# An antibody Fv against an archaeal OB-fold protein

The target is a nucleic acid binding OB-fold protein (tRNA/helicase-type) from Desulfurococcales, possibly a single domain of it.

Target sequence: MSSKKVLFEGVIVGFESPPGYSDPALFIQGSINNETASFYLLIPREKHNEYMRLGVGQMISGRGVIVSTEPLIIKLIGDEE

Starting Fv: VH: QVQLVQSGAEVKKPGSSVKVSCKASGYTISGSSLHWVRQAPGQGLEWIGYILHGWGSTEYNQKFKDKATITADESTNTAYMELSSLRSEDTAVYYCARLFHGRSYWGQGTLVTVSS VL: DIQMTQSPSTLSASVGDRVTITCSASSSIKIIHWYQQKPGKAPKLLIYTTSNLESGVPARFSGSGSGTEFTLTISSLQPDDFATYYCHQYSSYPSTFGQGTKVEVK

Predicted starting complex, target first:
Amino acid sequence: MSSKKVLFEGVIVGFESPPGYSDPALFIQGSINNETASFYLLIPREKHNEYMRLGVGQMISGRGVIVSTEPLIIKLIGDEE
Amino acid sequence: QVQLVQSGAEVKKPGSSVKVSCKASGYTISGSSLHWVRQAPGQGLEWIGYILHGWGSTEYNQKFKDKATITADESTNTAYMELSSLRSEDTAVYYCARLFHGRSYWGQGTLVTVSS
Amino acid sequence: DIQMTQSPSTLSASVGDRVTITCSASSSIKIIHWYQQKPGKAPKLLIYTTSNLESGVPARFSGSGSGTEFTLTISSLQPDDFATYYCHQYSSYPSTFGQGTKVEVK
Repeated sequence: MSSKKVLFEGVIVGFESPPGYSDPALFIQGSINNETASFYLLIPREKHNEYMRLGVGQMISGRGVIVSTEPLIIKLIGDEE
Repeated sequence: QVQLVQSGAEVKKPGSSVKVSCKASGYTISGSSLHWVRQAPGQGLEWIGYILHGWGSTEYNQKFKDKATITADESTNTAYMELSSLRSEDTAVYYCARLFHGRSYWGQGTLVTVSS
Repeated sequence: DIQMTQSPSTLSASVGDRVTITCSASSSIKIIHWYQQKPGKAPKLLIYTTSNLESGVPARFSGSGSGTEFTLTISSLQPDDFATYYCHQYSSYPSTFGQGTKVEVK
């Protein structure tokens, strides 16, 4: 589960902590490996300022690791990971 | 059930300050962005800024960066907005809001009246 | 800043009318939101991400658009729909609202 790497893309539709998390995440409507999905995207703390100024409606894409499937939660990883 | 309950109406003199509170229940305020929006009498809605307390971050409309200070207290689950150097044009209803896709929650509004 | 301009500013309509409100953005944006506000009340979300109805919003409401032009449509106006409507963009700093469209009894 924690090692499953995916490609994601979609629109930021909100800032919300996932169930069981205290820290906010992005909520994304889009796709994971080209399959339509809505999901939480966990942002590493060092990237919070970069993502703080993104608003609802901005497109985002990248690579991540699935850390939960119900609800669907993806952790953002760097391009070299 | 999510609720945002704001402090009561205020009447203030020009040059003074006011601190409006927004107490959240049904969720933890650090887990989501909390926004402040104002509406002057007979006018439209104007976004002031937000706090994303769980990230330790605030963001302001540039128009309000020297007017408003947004903070939060996680132990009381309460957000605050302080308005400084009040002028008559700051007279408005001030709302706090949790804005999220498909779920939007607003406080009841706090009327701040600035008059001599 | 992205300016959101609504048209018309005031609309007189009768129960049963099809009502269309437009919102123009000063530069291209991906999505917008629509709010309804009645006097003395906080705004209420109707439509999020351009076309999705908020829970409990009647199906007579719909939204569409892209780029710089977005619309809110009420297919058959009901007495509960006389209110002021605001479009809202939150995808670009700073977040901005349209100036509002008052829908009033003809």

Every structure and binding effect described here is computed rather than measured. Antibody residues are marked HC (heavy chain) or LC (light chain) and numbered sequentially along each chain; unmarked residues belong to the target.

At the start, CDR-H2 covers a largely hydrophobic patch. HC Trp55 lies against Phe15, Pro24, Ile43, His48, Tyr51 and Met52, with HC Tyr50 and HC Leu52 also meeting Met52. HC Ser32 and HC Arg98 engage Glu16, while HC Phe100 and HC His101 rest on Phe27. The light chain covers Val11 and the stretch from Val56 to Met59.

## 1. HC Ser33 to Asn and HC Leu52 to Phe

Swapped into the starting design, these substitutions severely impair predicted binding. Both original side chains touch Phe15, and HC Leu52 also reaches Pro24 and Met52. Larger replacements may crowd this patch, but the variant has no reliable pose, and neither substitution can be singled out.

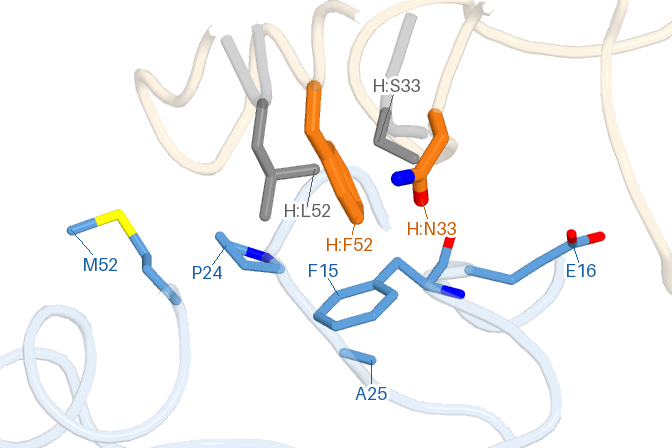
HC Ser33 to Asn and HC Leu52 to Phe near Phe15, Pro24 and Met52, with old side chains gray, new ones orange and target residues blue. Here and below, any dashes link polar atoms that lie close in one sampled model; the text follows the consensus of the predictions, so the two can differ.

## 2. HC Tyr50 to Asp

In silico, HC Tyr50 to Asp should sharply lower affinity. The tyrosine lies against Met52 and hydrogen-bonds to its backbone; with aspartate, the complex cannot be modelled with confidence. A carboxylate is costly to strip of water and probably suits this nonpolar neighbor poorly.

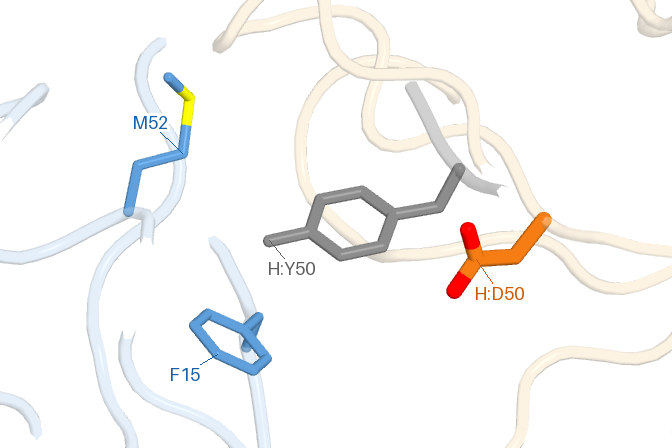
HC Tyr50 to Asp beside Phe15 and Met52.

## 3. HC Leu52 to Ile and LC Tyr90 to Arg

Benchmarked against the starting design, this variant ranks higher for predicted binding and becomes the working design. HC Ile52 keeps Met52 but releases Phe15 and Pro24. LC Arg90 leans on Val56 as the tyrosine did and adds a backbone-to-backbone hydrogen bond with it.

The pose also shifts. The HC Gly54 backbone now bonds to Arg45, and HC Trp55 gains Glu16 and a hydrogen bond to Ser17 while giving up Ile43 and its bond to Pro24. HC Tyr50 loses its bond to Met52. The benefit may lie in this reseating, and cannot be assigned to either substitution.

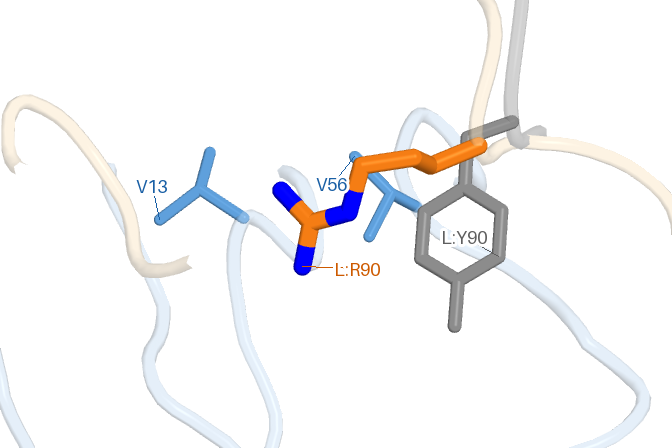
LC Tyr90 to Arg beside Val13 and Val56.

## 4. HC Gly56 to Trp

Introduced into the working design, HC Gly56 to Trp is predicted to damage binding badly. The glycine only grazes His48, and the variant finds no dependable pose. Contacts explain little here; the loop may need a backbone geometry that glycine adopts most easily.

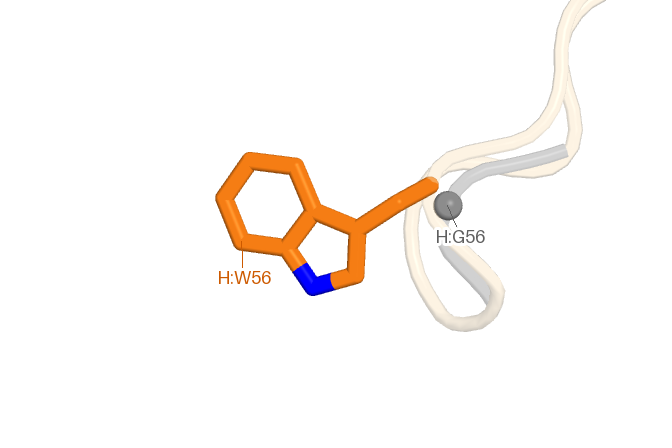
HC Gly56 to Trp laid onto the working design's pose, with no target residue near enough to draw.

## 5. HC Tyr50 to Glu and HC Gly56 to Thr

By computation, this pair should greatly reduce affinity. No convincing complex emerges. The variant again puts an acid at the position facing Met52 and again removes the loop glycine, so either substitution could be responsible.

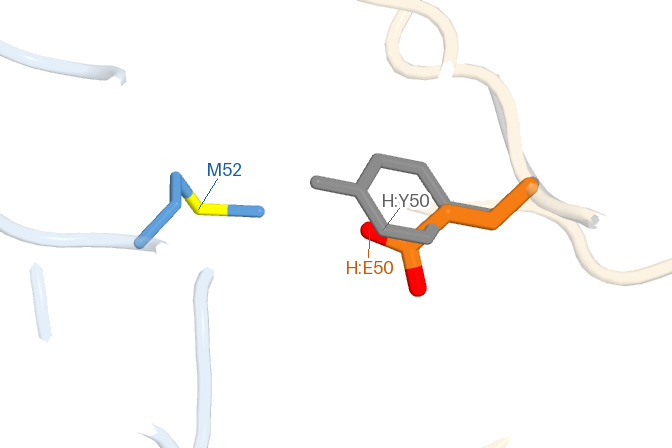
HC Tyr50 to Glu beside Met52, laid onto the working design's pose.

## 6. HC Trp55 to Tyr and HC His101 to Asn

Against the working design, this variant ranks far lower for predicted binding, and its placement is uncertain. HC Trp55 spans Phe15, Glu16, Pro24, Ala25, His48 and Met52 and bonds to Ser17, while HC His101 covers Val13 and Phe27. Both replacements are smaller and may leave those surfaces poorly covered.

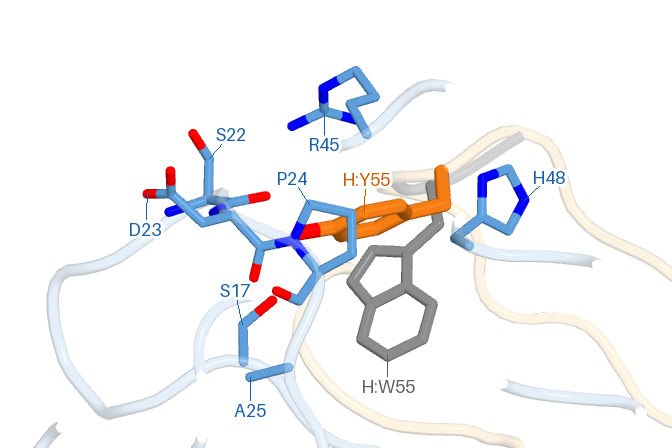
HC Trp55 to Tyr laid onto the working design's pose, near Ser17, Pro24, Ala25 and His48.

## 7. HC Gly31 to Asn and HC Ser32 to Gly

Swapped into the working design, these substitutions impair predicted binding. HC Asn31 keeps the backbone hydrogen bond with Ser17 and adds side-chain contact there. HC Gly32 loses the serine's hydrogen bond to Glu16 and only skims that residue and Phe15. The cost could come from this loss or from replacing the flexible HC Gly31.

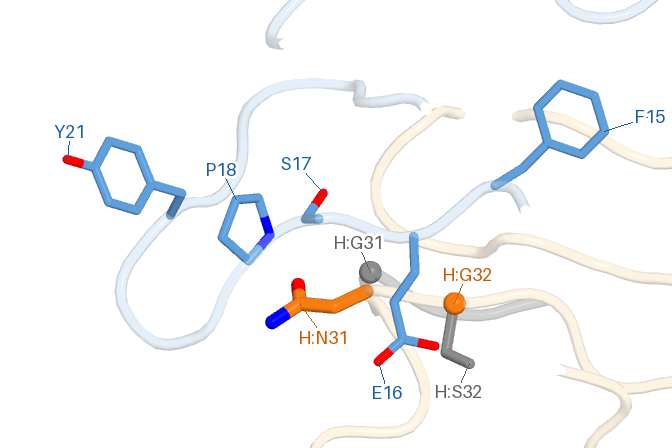
HC Gly31 to Asn and HC Ser32 to Gly beside Phe15, Glu16 and Ser17.

## 8. LC Lys30 to Arg

In silico, LC Lys30 to Arg should raise affinity, and it joins the working design. The lysine touches only Gly57, whereas arginine also reaches Val11 and Met59 and hydrogen-bonds to the Gly57 backbone. With the charge unchanged, the gain plausibly comes from the broad, flat guanidinium group, which can both cover a surface and donate hydrogen bonds. Elsewhere, HC Phe100 picks up Gly14 and Phe15.

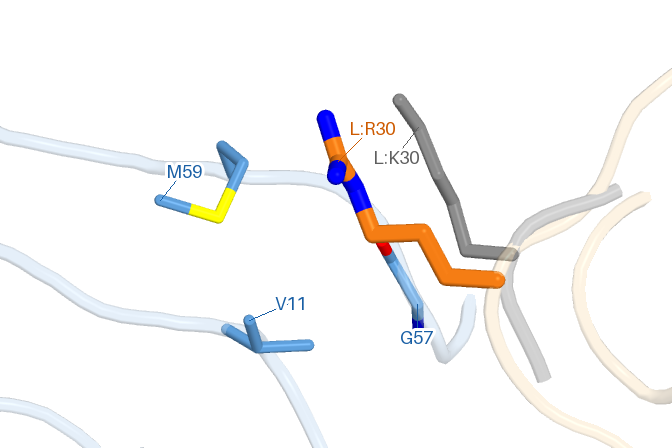
LC Lys30 to Arg against Val11, Gly57 and Met59.

## 9. HC Ser57 to Pro and LC Arg90 to Leu

Compared with the working design, this variant ranks much lower for predicted binding and yields no trustworthy pose. HC Ser57 sits at the fringe of His48, Asn49 and Met52, where a rigid proline could distort CDR-H2. LC Arg90 holds Val56 through packing and a backbone bond, which leucine might disturb. The effects cannot be separated.

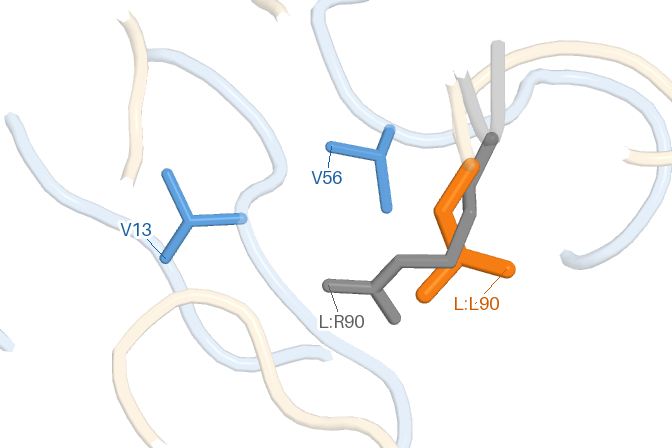
LC Arg90 to Leu beside Val13 and Val56, laid onto the working design's pose.

## 10. HC Gly54 to Tyr

Placed in the working design, HC Gly54 to Tyr greatly weakens predicted binding. The glycine backbone bonds to Arg45; the tyrosine variant cannot be docked reliably. A bulky ring may crowd the target or reshape the loop just ahead of HC Trp55.

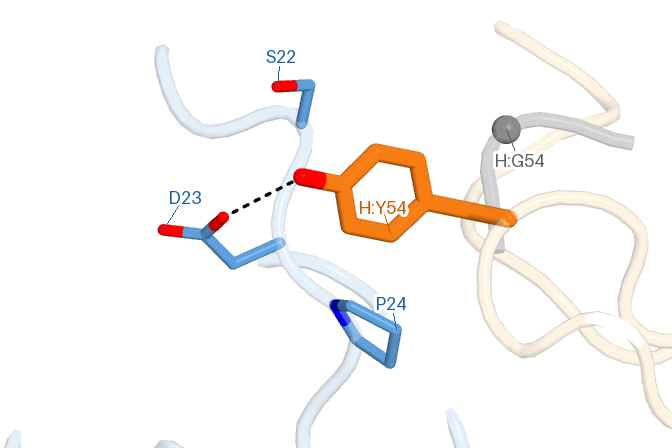
HC Gly54 to Tyr near Ser22, Asp23 and Pro24.

## 11. HC Gly31 to Ala and HC Trp55 to Tyr

In the model, this pair should lower affinity steeply. The binding mode is again unresolved. Tyrosine at HC 55 has now fared badly with different partners, which casts suspicion on losing the indole, though alanine might also disturb the backbone bond to Ser17.

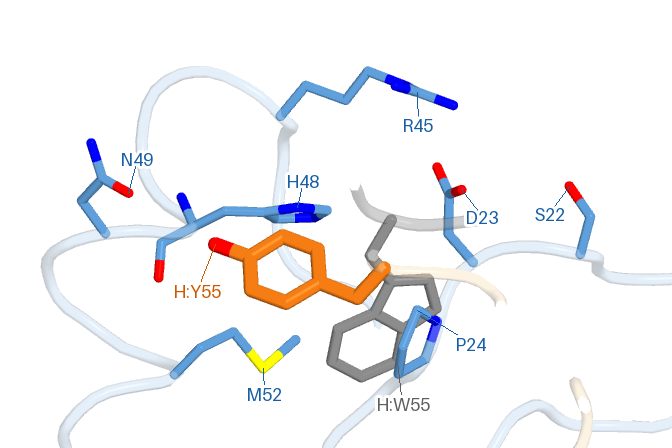
HC Trp55 to Tyr near Pro24, Arg45, His48 and Met52.

## 12. HC Tyr50 to Gly and HC Phe100 to Met

Benchmarked against the working design, this variant ranks about equally for predicted binding and is not carried forward. HC Gly50 scarcely reaches Met52, and HC Met100 keeps Glu16 but loses Gly14, Phe15 and Phe27. The pose shifts, perhaps in compensation: HC Ser33 and HC Ile52 engage Phe15, although the bonds from HC Ser32 to Glu16 and HC Gly54 to Arg45 disappear. Since the HC 50 ring is dispensable here, the earlier acids probably suffer from their charge.

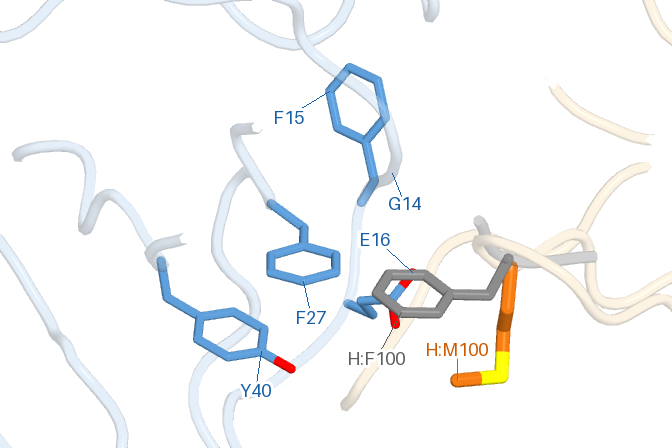
HC Phe100 to Met near Gly14, Phe15, Glu16 and Phe27.

## 13. HC Gly31 to Arg

Swapped into the working design, HC Gly31 to Arg reduces predicted binding. Arginine keeps the backbone bond with Ser17, adds further contact there and forms a salt bridge with Glu16. Other hydrogen bonds appear too, but HC Trp55 loses its packing on His48 and HC Phe100 leaves Phe15. The new polar contacts apparently do not repay the disturbed packing.

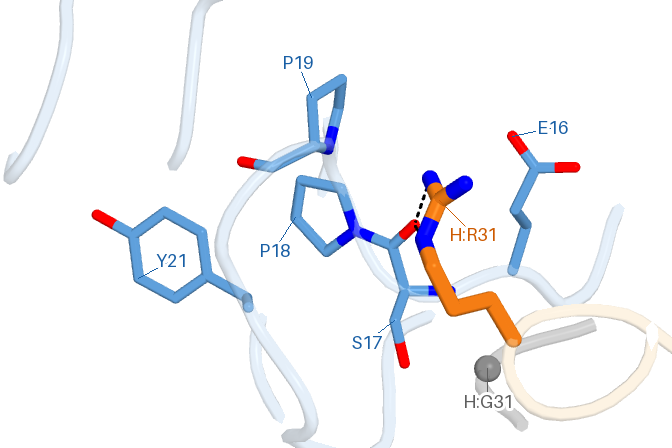
HC Gly31 to Arg beside Glu16, Ser17 and Pro18.

## 14. HC Tyr50 to Met and HC Leu99 to Asp

In silico, this pair should raise affinity, and both substitutions enter the working design. HC Met50 preserves the nonpolar contact with Met52. HC Leu99 has no steady target contact, and its replacement only brushes Glu16.

The larger changes are indirect. Glu16 trades HC Ser32 and its salt bridge with HC Arg98 for packing and hydrogen bonding with HC His101, while HC Glu59 gains a salt bridge with Arg53. This rearrangement may explain the gain, but neither substitution is tested alone.

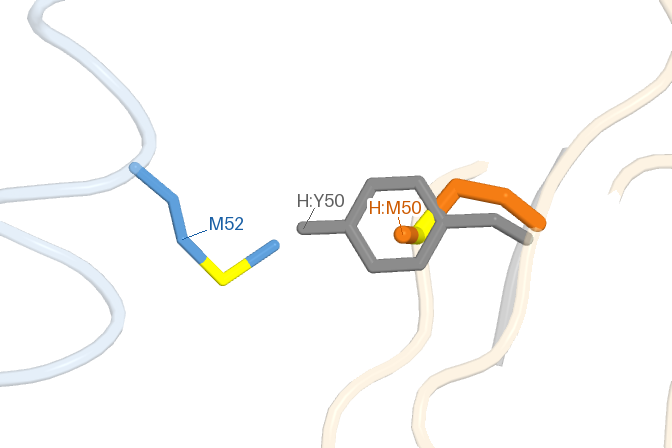
HC Tyr50 to Met against Met52.

## 15. HC Gly31 to His and HC Trp55 to Ile

Set against the working design, this variant ranks far lower for predicted binding, with no credible pose. Isoleucine can neither match the indole's reach nor hydrogen-bond to Ser17 through its side chain. Histidine, meanwhile, occupies a position where no replacement of glycine has helped. Both may contribute.

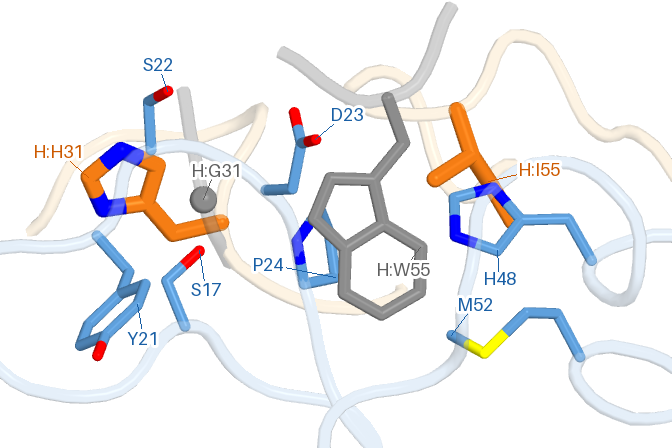
HC Gly31 to His and HC Trp55 to Ile near Ser17, Pro24, His48 and Met52.

## The final design

The best design is variant 14, combining HC Tyr50 to Met, HC Leu52 to Ile, HC Leu99 to Asp, LC Lys30 to Arg and LC Tyr90 to Arg. Its predicted binding is far better than that of the start, and its interface is modelled with confidence.

Final Fv: VH: QVQLVQSGAEVKKPGSSVKVSCKASGYTISGSSLHWVRQAPGQGLEWIGMIIHGWGSTEYNQKFKDKATITADESTNTAYMELSSLRSEDTAVYYCARDFHGRSYWGQGTLVTVSS VL: DIQMTQSPSTLSASVGDRVTITCSASSSIRIIHWYQQKPGKAPKLLIYTTSNLESGVPARFSGSGSGTEFTLTISSLQPDDFATYYCHQRSSYPSTFGQGTKVEVK

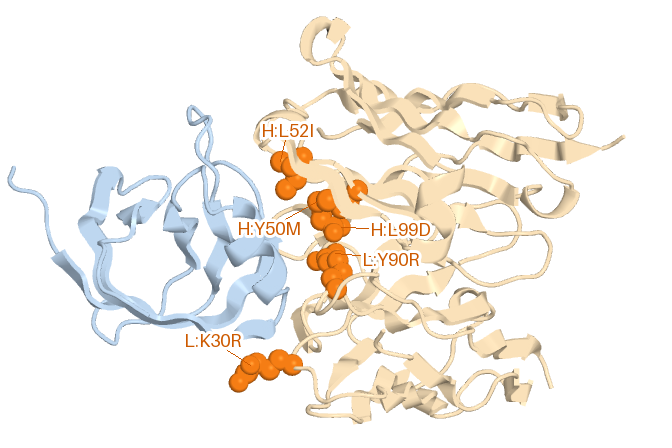
The final complex, with the target pale blue, the Fv pale orange and side chains that differ from the start as orange spheres.

## What the target wants from a binder

The predictions favor a large aromatic anchor between Phe15, Pro24, His48 and Met52. Tryptophan at HC 55 supplies it, and every variant lacking it fares much worse, though always with a second substitution. Glycines at HC 54 and HC 56 appear to support this loop, and glycine is also preferred at HC 31, opposite Ser17.

Met52 is best served by nonpolar neighbors, such as methionine at HC 50 and isoleucine at HC 52. Polar partners complete the heavy-chain interface: HC His101 bonds to Glu16 and Tyr40, and HC Glu59 pairs with Arg53. On the light chain, the models favor arginine at LC 30, across Val11, Gly57 and Met59, and the best design keeps another at LC 90, against Val56.

The predictions argue against acids at HC 50, side chains on those glycines, a smaller anchor, and salt bridges gained at the expense of existing packing.